Designing a minibinder against a glutaredoxin domain

A methionine on a target helix, surrounded by leucine, valine and isoleucine, gives this binding site its nonpolar character. A histidine, a lysine and glutamates add polar groups nearby. The target is a glutaredoxin domain-containing protein from a plant of the 50 kb inversion clade, and the binder is a helical miniprotein of 67 residues.

Target sequence: MRKHDSPPPPPTAPAADGNPGSSAAVPEPAASVLKLVSDTAVIIIAKRGCCMCPVVQKLLQGQGVNPPLYEFDDEHEAMVAAAVSGTVVGGGAKVVEFPAVFVGGKYFGGLERVMAAHISGELVPALKQAGALWL

Starting binder: MKRKEYFKEIVEIFIEILKEYIKKNPLKGKKKKKVEKIMKKLEKIKNGDDDHDLREVFKDFKKFFRN

This is the structural model for those sequences.
Amino acid sequence: MRKHDSPPPPPTAPAADGNPGSSAAVPEPAASVLKLVSDTAVIIIAKRGCCMCPVVQKLLQGQGVNPPLYEFDDEHEAMVAAAVSGTVVGGGAKVVEFPAVFVGGKYFGGLERVMAAHISGELVPALKQAGALWL
Amino acid sequence: MKRKEYFKEIVEIFIEILKEYIKKNPLKGKKKKKVEKIMKKLEKIKNGDDDHDLREVFKDFKKFFRN
Repeated sequence: MRKHDSPPPPPTAPAADGNPGSSAAVPEPAASVLKLVSDTAVIIIAKRGCCMCPVVQKLLQGQGVNPPLYEFDDEHEAMVAAAVSGTVVGGGAKVVEFPAVFVGGKYFGGLERVMAAHISGELVPALKQAGALWL
Repeated sequence: MKRKEYFKEIVEIFIEILKEYIKKNPLKGKKKKKVEKIMKKLEKIKNGDDDHDLREVFKDFKKFFRN
């Protein structure tokens, strides 16, 4: 055997064994939200029981996308808000409003911004640029 | 032309959401009157027969759901 040196075993981080619920899976909700925002072309982040989420959902669905909705509980609101605010380019004074829409891994805006973009005709181009719209 | 169509779509979404809310939540007294007033304003805006700004109706909508 020319090369029989065993490669090191892959990391067997047993974070996900038979008890994902007991570990609550994620050390903090912030990490879960950041991953979802990064992995998803368009996503809505909102507090559970949000009355305005249907408006955002219907508006985006009307454009031909079906964004997942991530809901967080009241106890996690500050943590989630802080985490997603850290993803705002330039670290500007932009305040994340919930329901918060993220497009292409970047904060697009809240309900008022989405409505304004729709009225101005900017919403579809933004969705296409992020690869969220299939045509 | 397209801006008017986009605007109308938003108004129709608000109307739809409000109708669904009324179905799921029995309303009484002042809350019922407030919802009916908001609905009438939305219908007038939808029909182009209104001097109200959608922003004002949106504020009423948000205030209603906050209280």

All structures here are computed, and every statement about binding is a prediction drawn from a modelled interface, with nothing measured.

At the start, binder helix 1 lies across that methionine, M115, and across target P54, V55, K58, L59, H118 and I119. Helix 3 also meets M115, along with target C51, M52, L111 and E112. Each mutant is made from the best binder so far, called the parent, and is compared with it.

The substitution E16→Q removes the charge from a helix 1 glutamate that rests against target K58 and forms a salt bridge with it. The change is predicted to be tolerated, with no gain, so the parent stays. Glutamine still touches K58 without the salt bridge, which suggests that this ion pair contributes little, as is common where water competes for the charges.

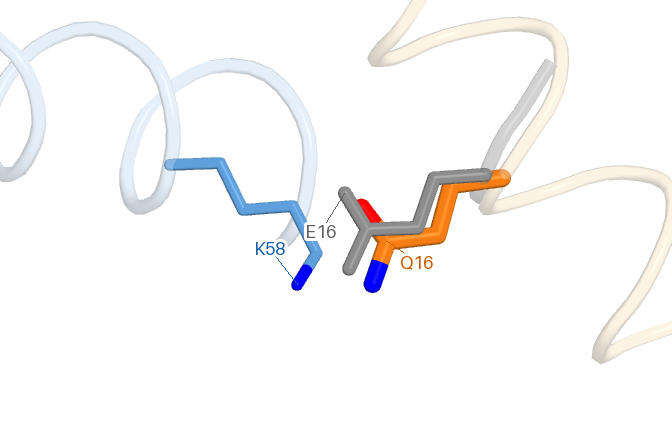
E16→Q beside target K58, with the old side chain in gray, the new one in orange and target residues in blue. Here and below, any dashes link polar atoms that lie close in one sampled model; the text counts only contacts that most of the models share.

F14→G removes the helix 1 ring that lies against target V55 and M115. This is expected to reduce affinity, and F14 is kept. The mutant has no reliable modelled placement on the target. Glycine probably leaves a gap in the nonpolar packing, and its flexibility may also weaken the helix.

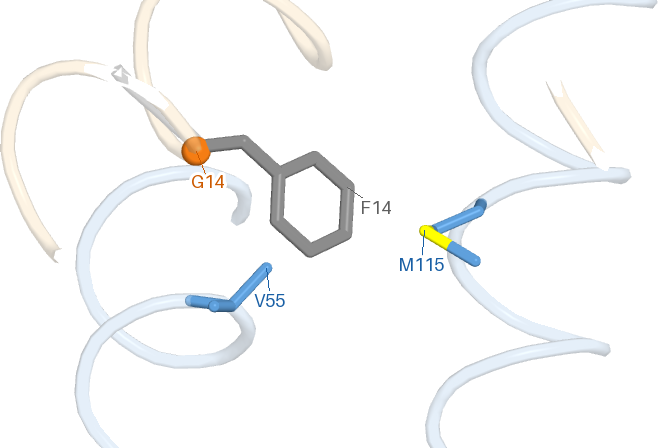
F14→G, overlaid on the parent's pose, with target V55 and M115.

K34→E reverses a charge on helix 2, where the lysine makes no lasting contact with the target. It is predicted to be harmless, and the parent is unchanged. Glutamate finds no partner on the target either, so the position seems too remote for its charge to matter.

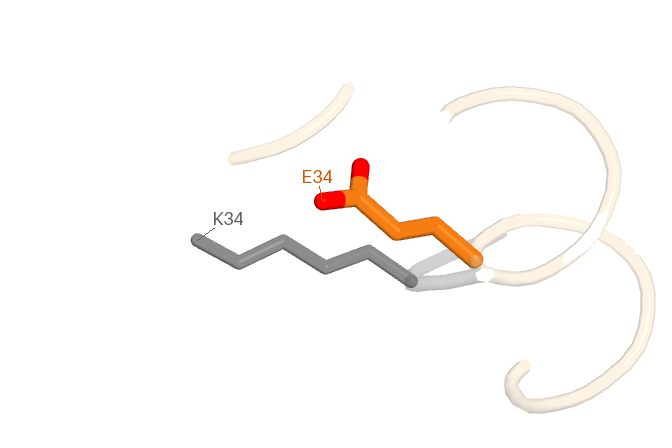
K34→E, with no target residue close enough to be drawn.

F7→Y adds a hydroxyl to a helix 1 ring that only grazes target I119. Predicted affinity stays about level, and the substitution is not adopted. Tyrosine sits more fully against I119, but that closer contact apparently adds little.

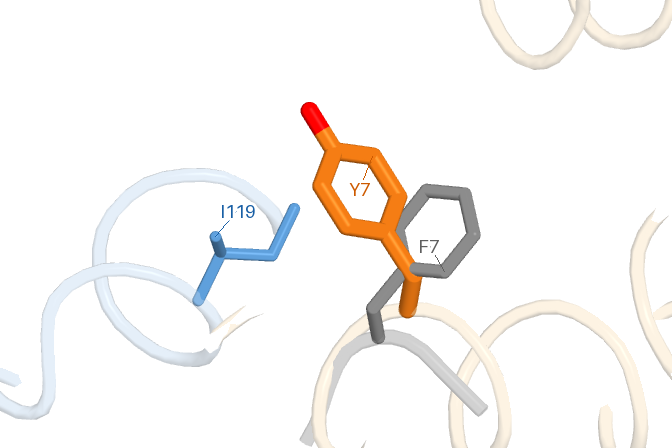
F7→Y beside target I119.

Near the start of helix 1, R3→Y replaces an arginine in marginal contact with target I119 and S120. The substitution is predicted to be tolerated, and the parent stands. The new ring settles against I119, again suggesting little return from extra packing on this residue.

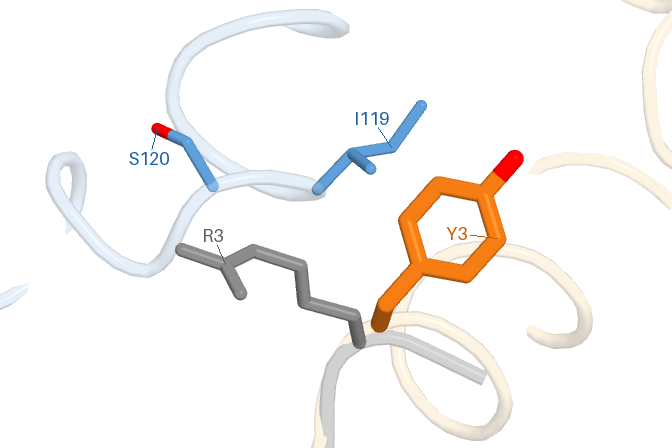
R3→Y with target I119 and S120.

On helix 3, K62→V exchanges a lysine that forms a salt bridge with target E112 for a short, branched side chain. The exchange is predicted to be damaging, so lysine stays. No dependable bound arrangement emerges to show why. Valine gives up both charge and reach, and it suits a helix less well, so the salt bridge cannot be singled out.

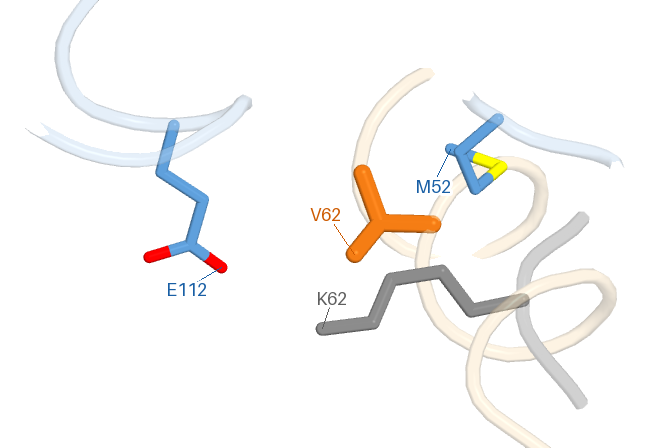
K62→V with target M52 and E112.

E16→D keeps the negative charge but shortens the side chain that pairs with target K58. Affinity is expected to hold steady, and the parent keeps E16. Aspartate has no persistent contact with the target, which strengthens the inference that this pairing is dispensable.

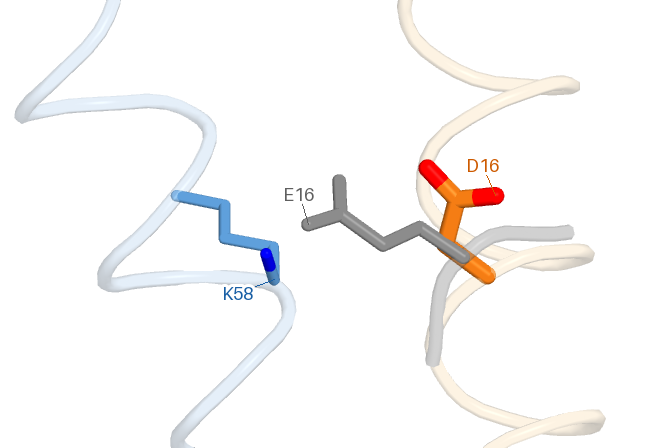
E16→D beside target K58.

I13→V and F65→I together shrink side chains on helices 1 and 3. In the parent, I13 contacts target V55, K58 and L59, while F65 covers target C51 and M52. The pair is predicted to be harmful and is dropped. The mutant cannot be placed on the target with confidence. Lost nonpolar packing is a plausible cause, but either substitution, or both, could be responsible.

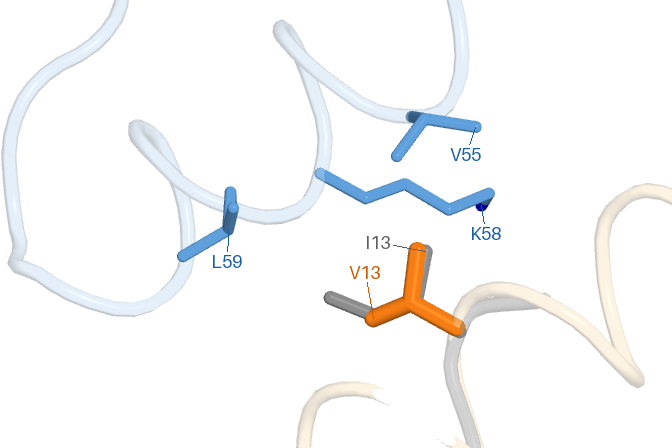
I13→V, overlaid on the parent's pose, with target V55, K58 and L59.

Another mutant combines E20→S, F58→Y and K62→S. On helix 1, E20 just brushes target K58. On helix 3, F58 lies against target L111, E112 and M115, and K62 pairs with E112. The combination is expected to reduce affinity and is not carried forward. Its bound position is too uncertain for contacts to be read. A hydroxyl in nonpolar surroundings at 58 or a short side chain at 62 might be costly, though the effects cannot be separated.

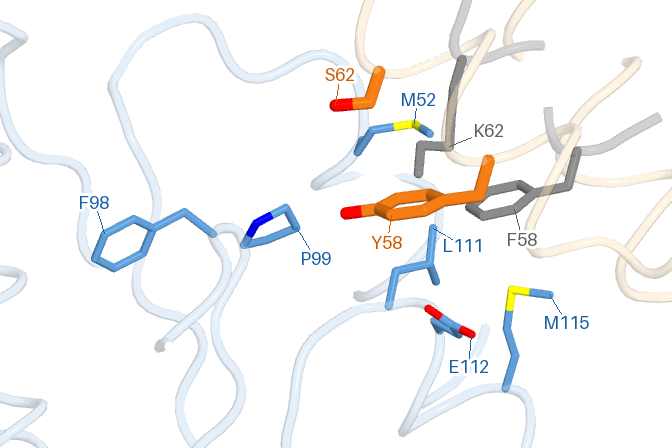
F58→Y and K62→S with target M52, F98, P99, L111, E112 and M115.

I17→V trims one carbon from a helix 1 side chain that touches target P54, V55 and K58. This is predicted to be advantageous, and the mutant becomes the parent. Valine touches the same residues, so the contacts do not explain the gain. Perhaps the smaller group lets the helix seat more comfortably.

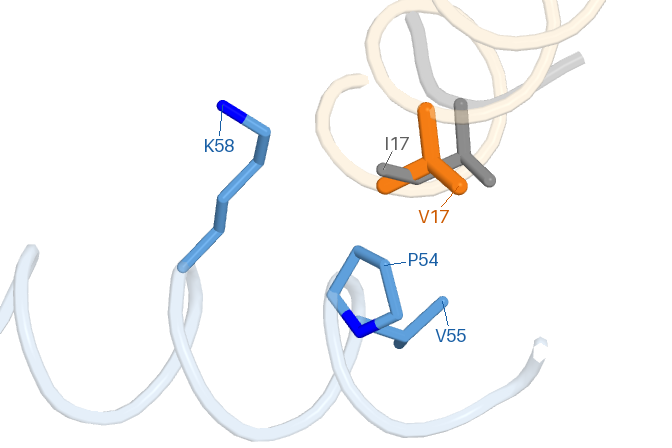
I17→V with target P54, V55 and K58.

Y6→R puts a long, flexible hydrogen-bond donor in place of a helix 1 ring resting on target H118, I119 and G121. The substitution is expected to enhance affinity, and it joins V17 in the parent. Arginine keeps that packing and hydrogen-bonds to the backbone of H118 and I119, while its own backbone recovers a bond to H118 seen in the starting design. These target residues lie near the end of a helix, where free carbonyl oxygens welcome a positive donor, which probably explains the benefit.

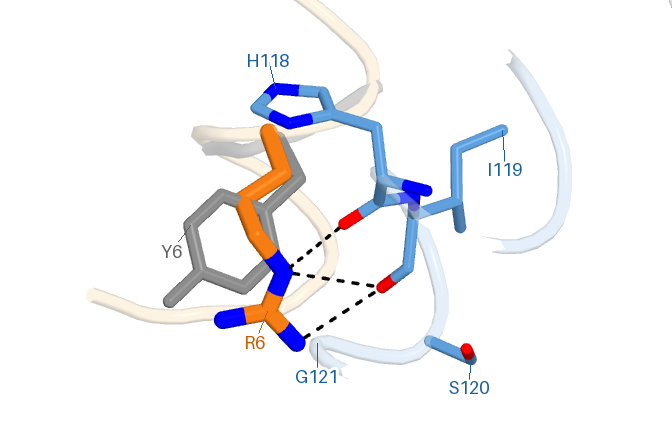
Y6→R with target H118, I119, S120 and G121.

R3→A cuts back an arginine that, in this parent, leans on target I119. The loss is predicted to be harmless but brings no advantage, so R3 remains. Alanine scarcely reaches I119. Since tyrosine is also tolerated here, position 3 appears peripheral.

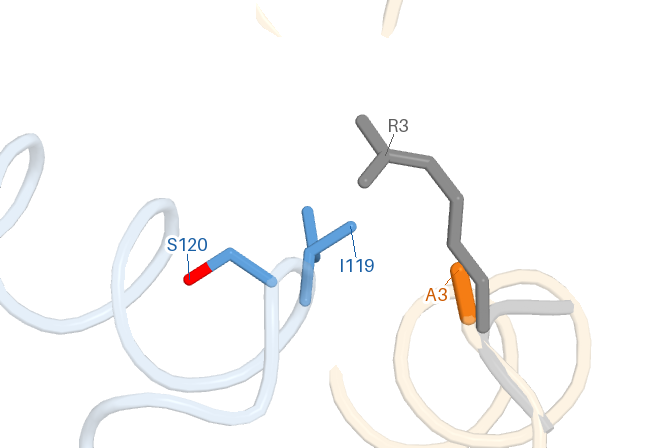
R3→A with target I119 and S120.

I10→Q brings a polar amide into helix 1, where isoleucine contacts target L59, M115, H118 and I119. Little change in affinity is expected, and the parent is retained. Glutamine keeps only M115 and I119, while binder F61 gains contact with target V55. A small adjustment elsewhere may therefore offset the local loss.

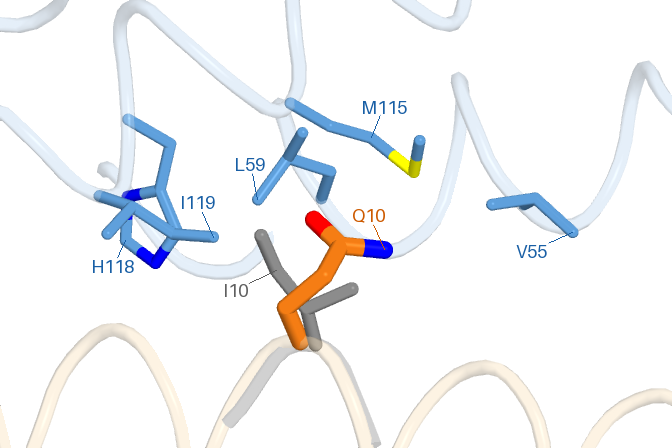
I10→Q with target V55, L59, M115, H118 and I119.

R55→F places a ring on helix 3, at an arginine that has no consistent target partner. It is predicted to be tolerated, and the parent stays as it is. Phenylalanine reaches target E112, M115 and A116, and the contacts do not explain why this added packing brings no gain.

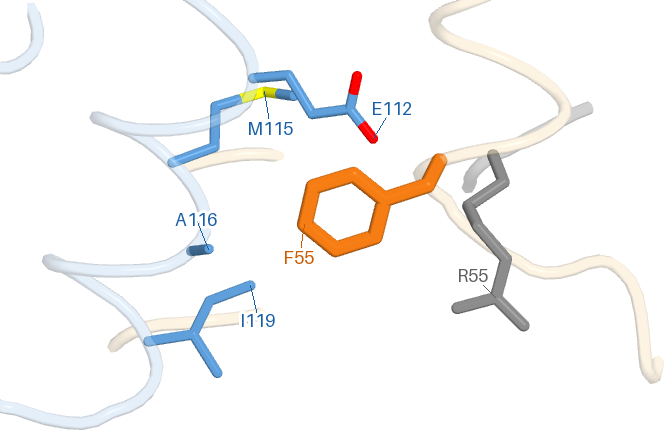
R55→F with target E112, M115, A116 and I119.

I10→S, F14→M and I22→A all fall on helix 1. I10 touches target L59, M115, H118 and I119, F14 touches target V55 and M115, and I22 has no regular target contact. Together the substitutions are predicted to be helpful, and all three enter the parent.

S10 now contacts M115 and I119, M14 contacts M115, and A22 stays out of the interface. Elsewhere, binder L54 gains target M115, binder F61 gains target V55, and binder F65 gains target M52. Binder R6 loses target G121 and the bond from its own backbone to H118, and binder F58 loses M115. Smaller side chains on helix 1 may let helix 3 settle differently, though no single substitution can take the credit. Unlike glycine, methionine still offers nonpolar bulk at position 14 and favors a helix.

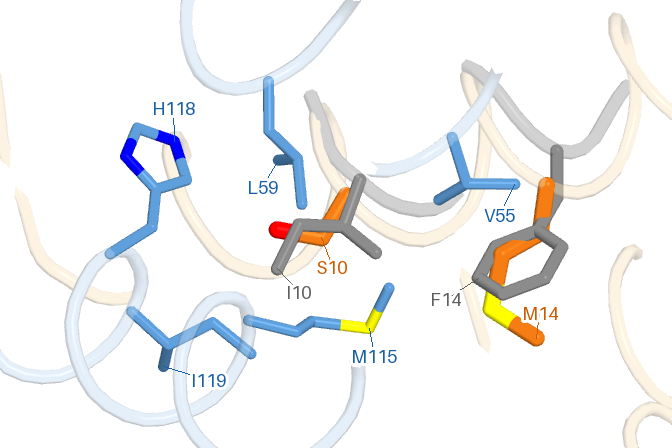
I10→S and F14→M with target V55, L59, M115, H118 and I119.

E16→D is now combined with K62→M. In this parent, E16 pairs with target K58, and K62 lies against target M52 without a salt bridge. The pair is predicted to be harmless, and the parent does not change. D16 lets go of K58, while M62 stays on M52. Binder F58 regains target M115, and binder F61 loses M52. Methionine resembles lysine in length and flexibility, which may be what valine lacks at this position.

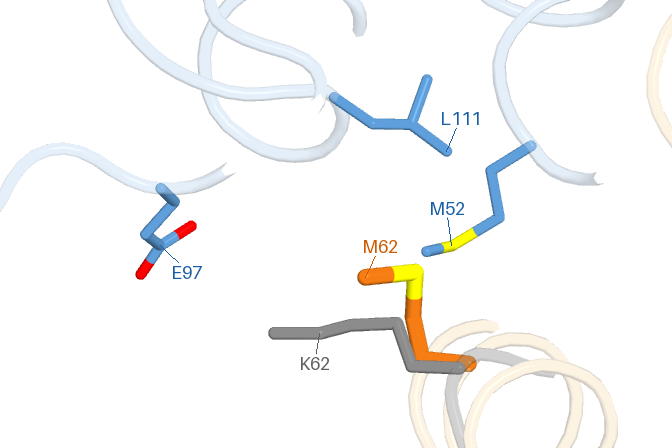
K62→M with target M52, E97 and L111.

F58→L and K59→R alter neighbors on helix 3. F58 currently touches target L111 and E112, whereas K59 has no lasting target contact. The mutant is expected to enhance affinity and becomes the parent. Leucine keeps both contacts and adds target M115, while R59 remains unengaged. Binder F61 also reaches L111, and binder K62 recovers its salt bridge with E112. A better fit of the smaller leucine is plausible, but an indirect contribution from arginine cannot be excluded.

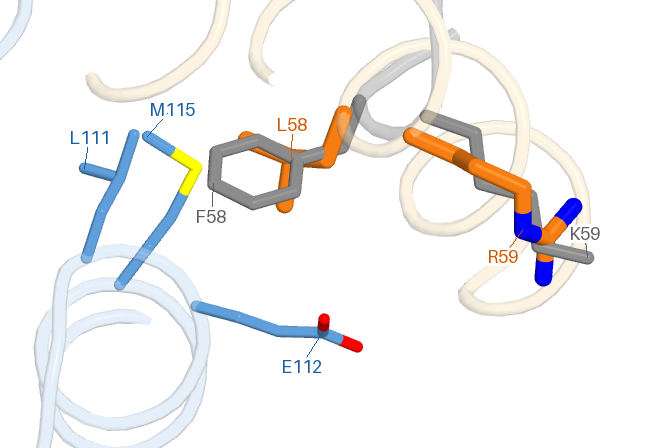
F58→L and K59→R with target L111, E112 and M115.

K62→M, now on its own, removes a lysine that lies against target M52 and forms salt bridges with target E97 and E112. The substitution is predicted to be tolerated, and the parent keeps lysine. Methionine contacts target M52 and L111, while binder F61 loses M52. Charge thus seems optional here when a long side chain can offer nonpolar packing in exchange.

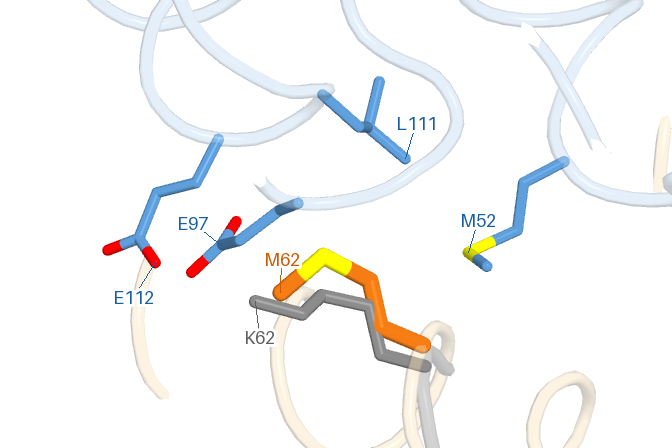
K62→M with target M52, E97, L111 and E112.

F7→W enlarges a helix 1 ring that now rests on target I119. Predicted affinity is about the same, and F7 is retained. Tryptophan contacts that same residue, so, as with tyrosine, the extra atoms appear to find nothing useful.

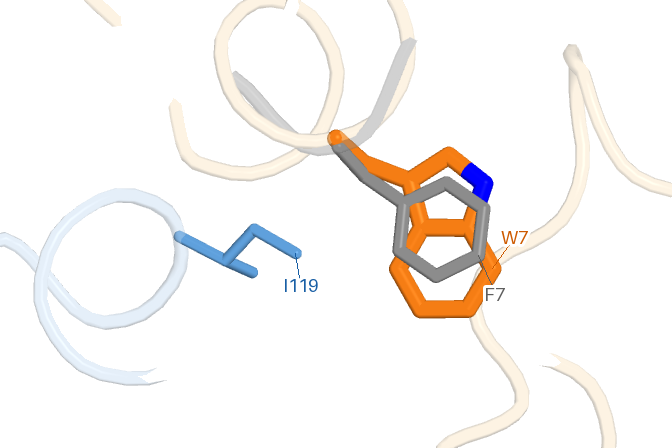
F7→W beside target I119.

The best design overall carries Y6→R, I10→S, F14→M, I17→V, I22→A, F58→L and K59→R, and it is predicted to bind far better than the starting design.

Final binder: MKRKERFKESVEIMIEVLKEYAKKNPLKGKKKKKVEKIMKKLEKIKNGDDDHDLREVLRDFKKFFRN

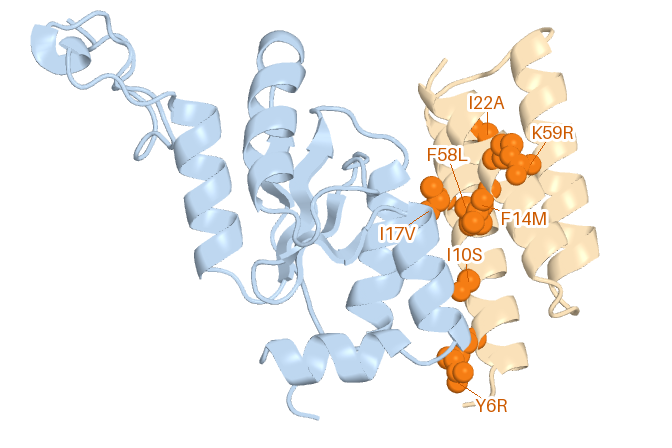
The whole final complex, with the target in pale blue, the binder in pale orange and the side chains that differ from the start as orange spheres.

Against this target, the predictions favor nonpolar side chains of moderate size over the surface around V55 and M115. Binder I13, M14 and V17 supply them from helix 1, and L54 and L58 from helix 3, while the rings of binder F61 and F65 cover the area around target M52. Position 10 accepts a polar residue. The clearest individual preferences are valine at 17 and arginine at 6, which donates hydrogen bonds to the target backbone at H118 and I119. Support for S10, M14 and L58 comes only from combined substitutions.

At binder position 62, the predictions favor a long, flexible side chain, either lysine or methionine, beside target M52. They give little reward for the salt bridge to target K58 or for added aromatic bulk at binder positions 3, 7 and 55. They disfavor glycine at 14, valine at 62, shrinking 13 and 65 together, and combining tyrosine at 58 with serines at 20 and 62.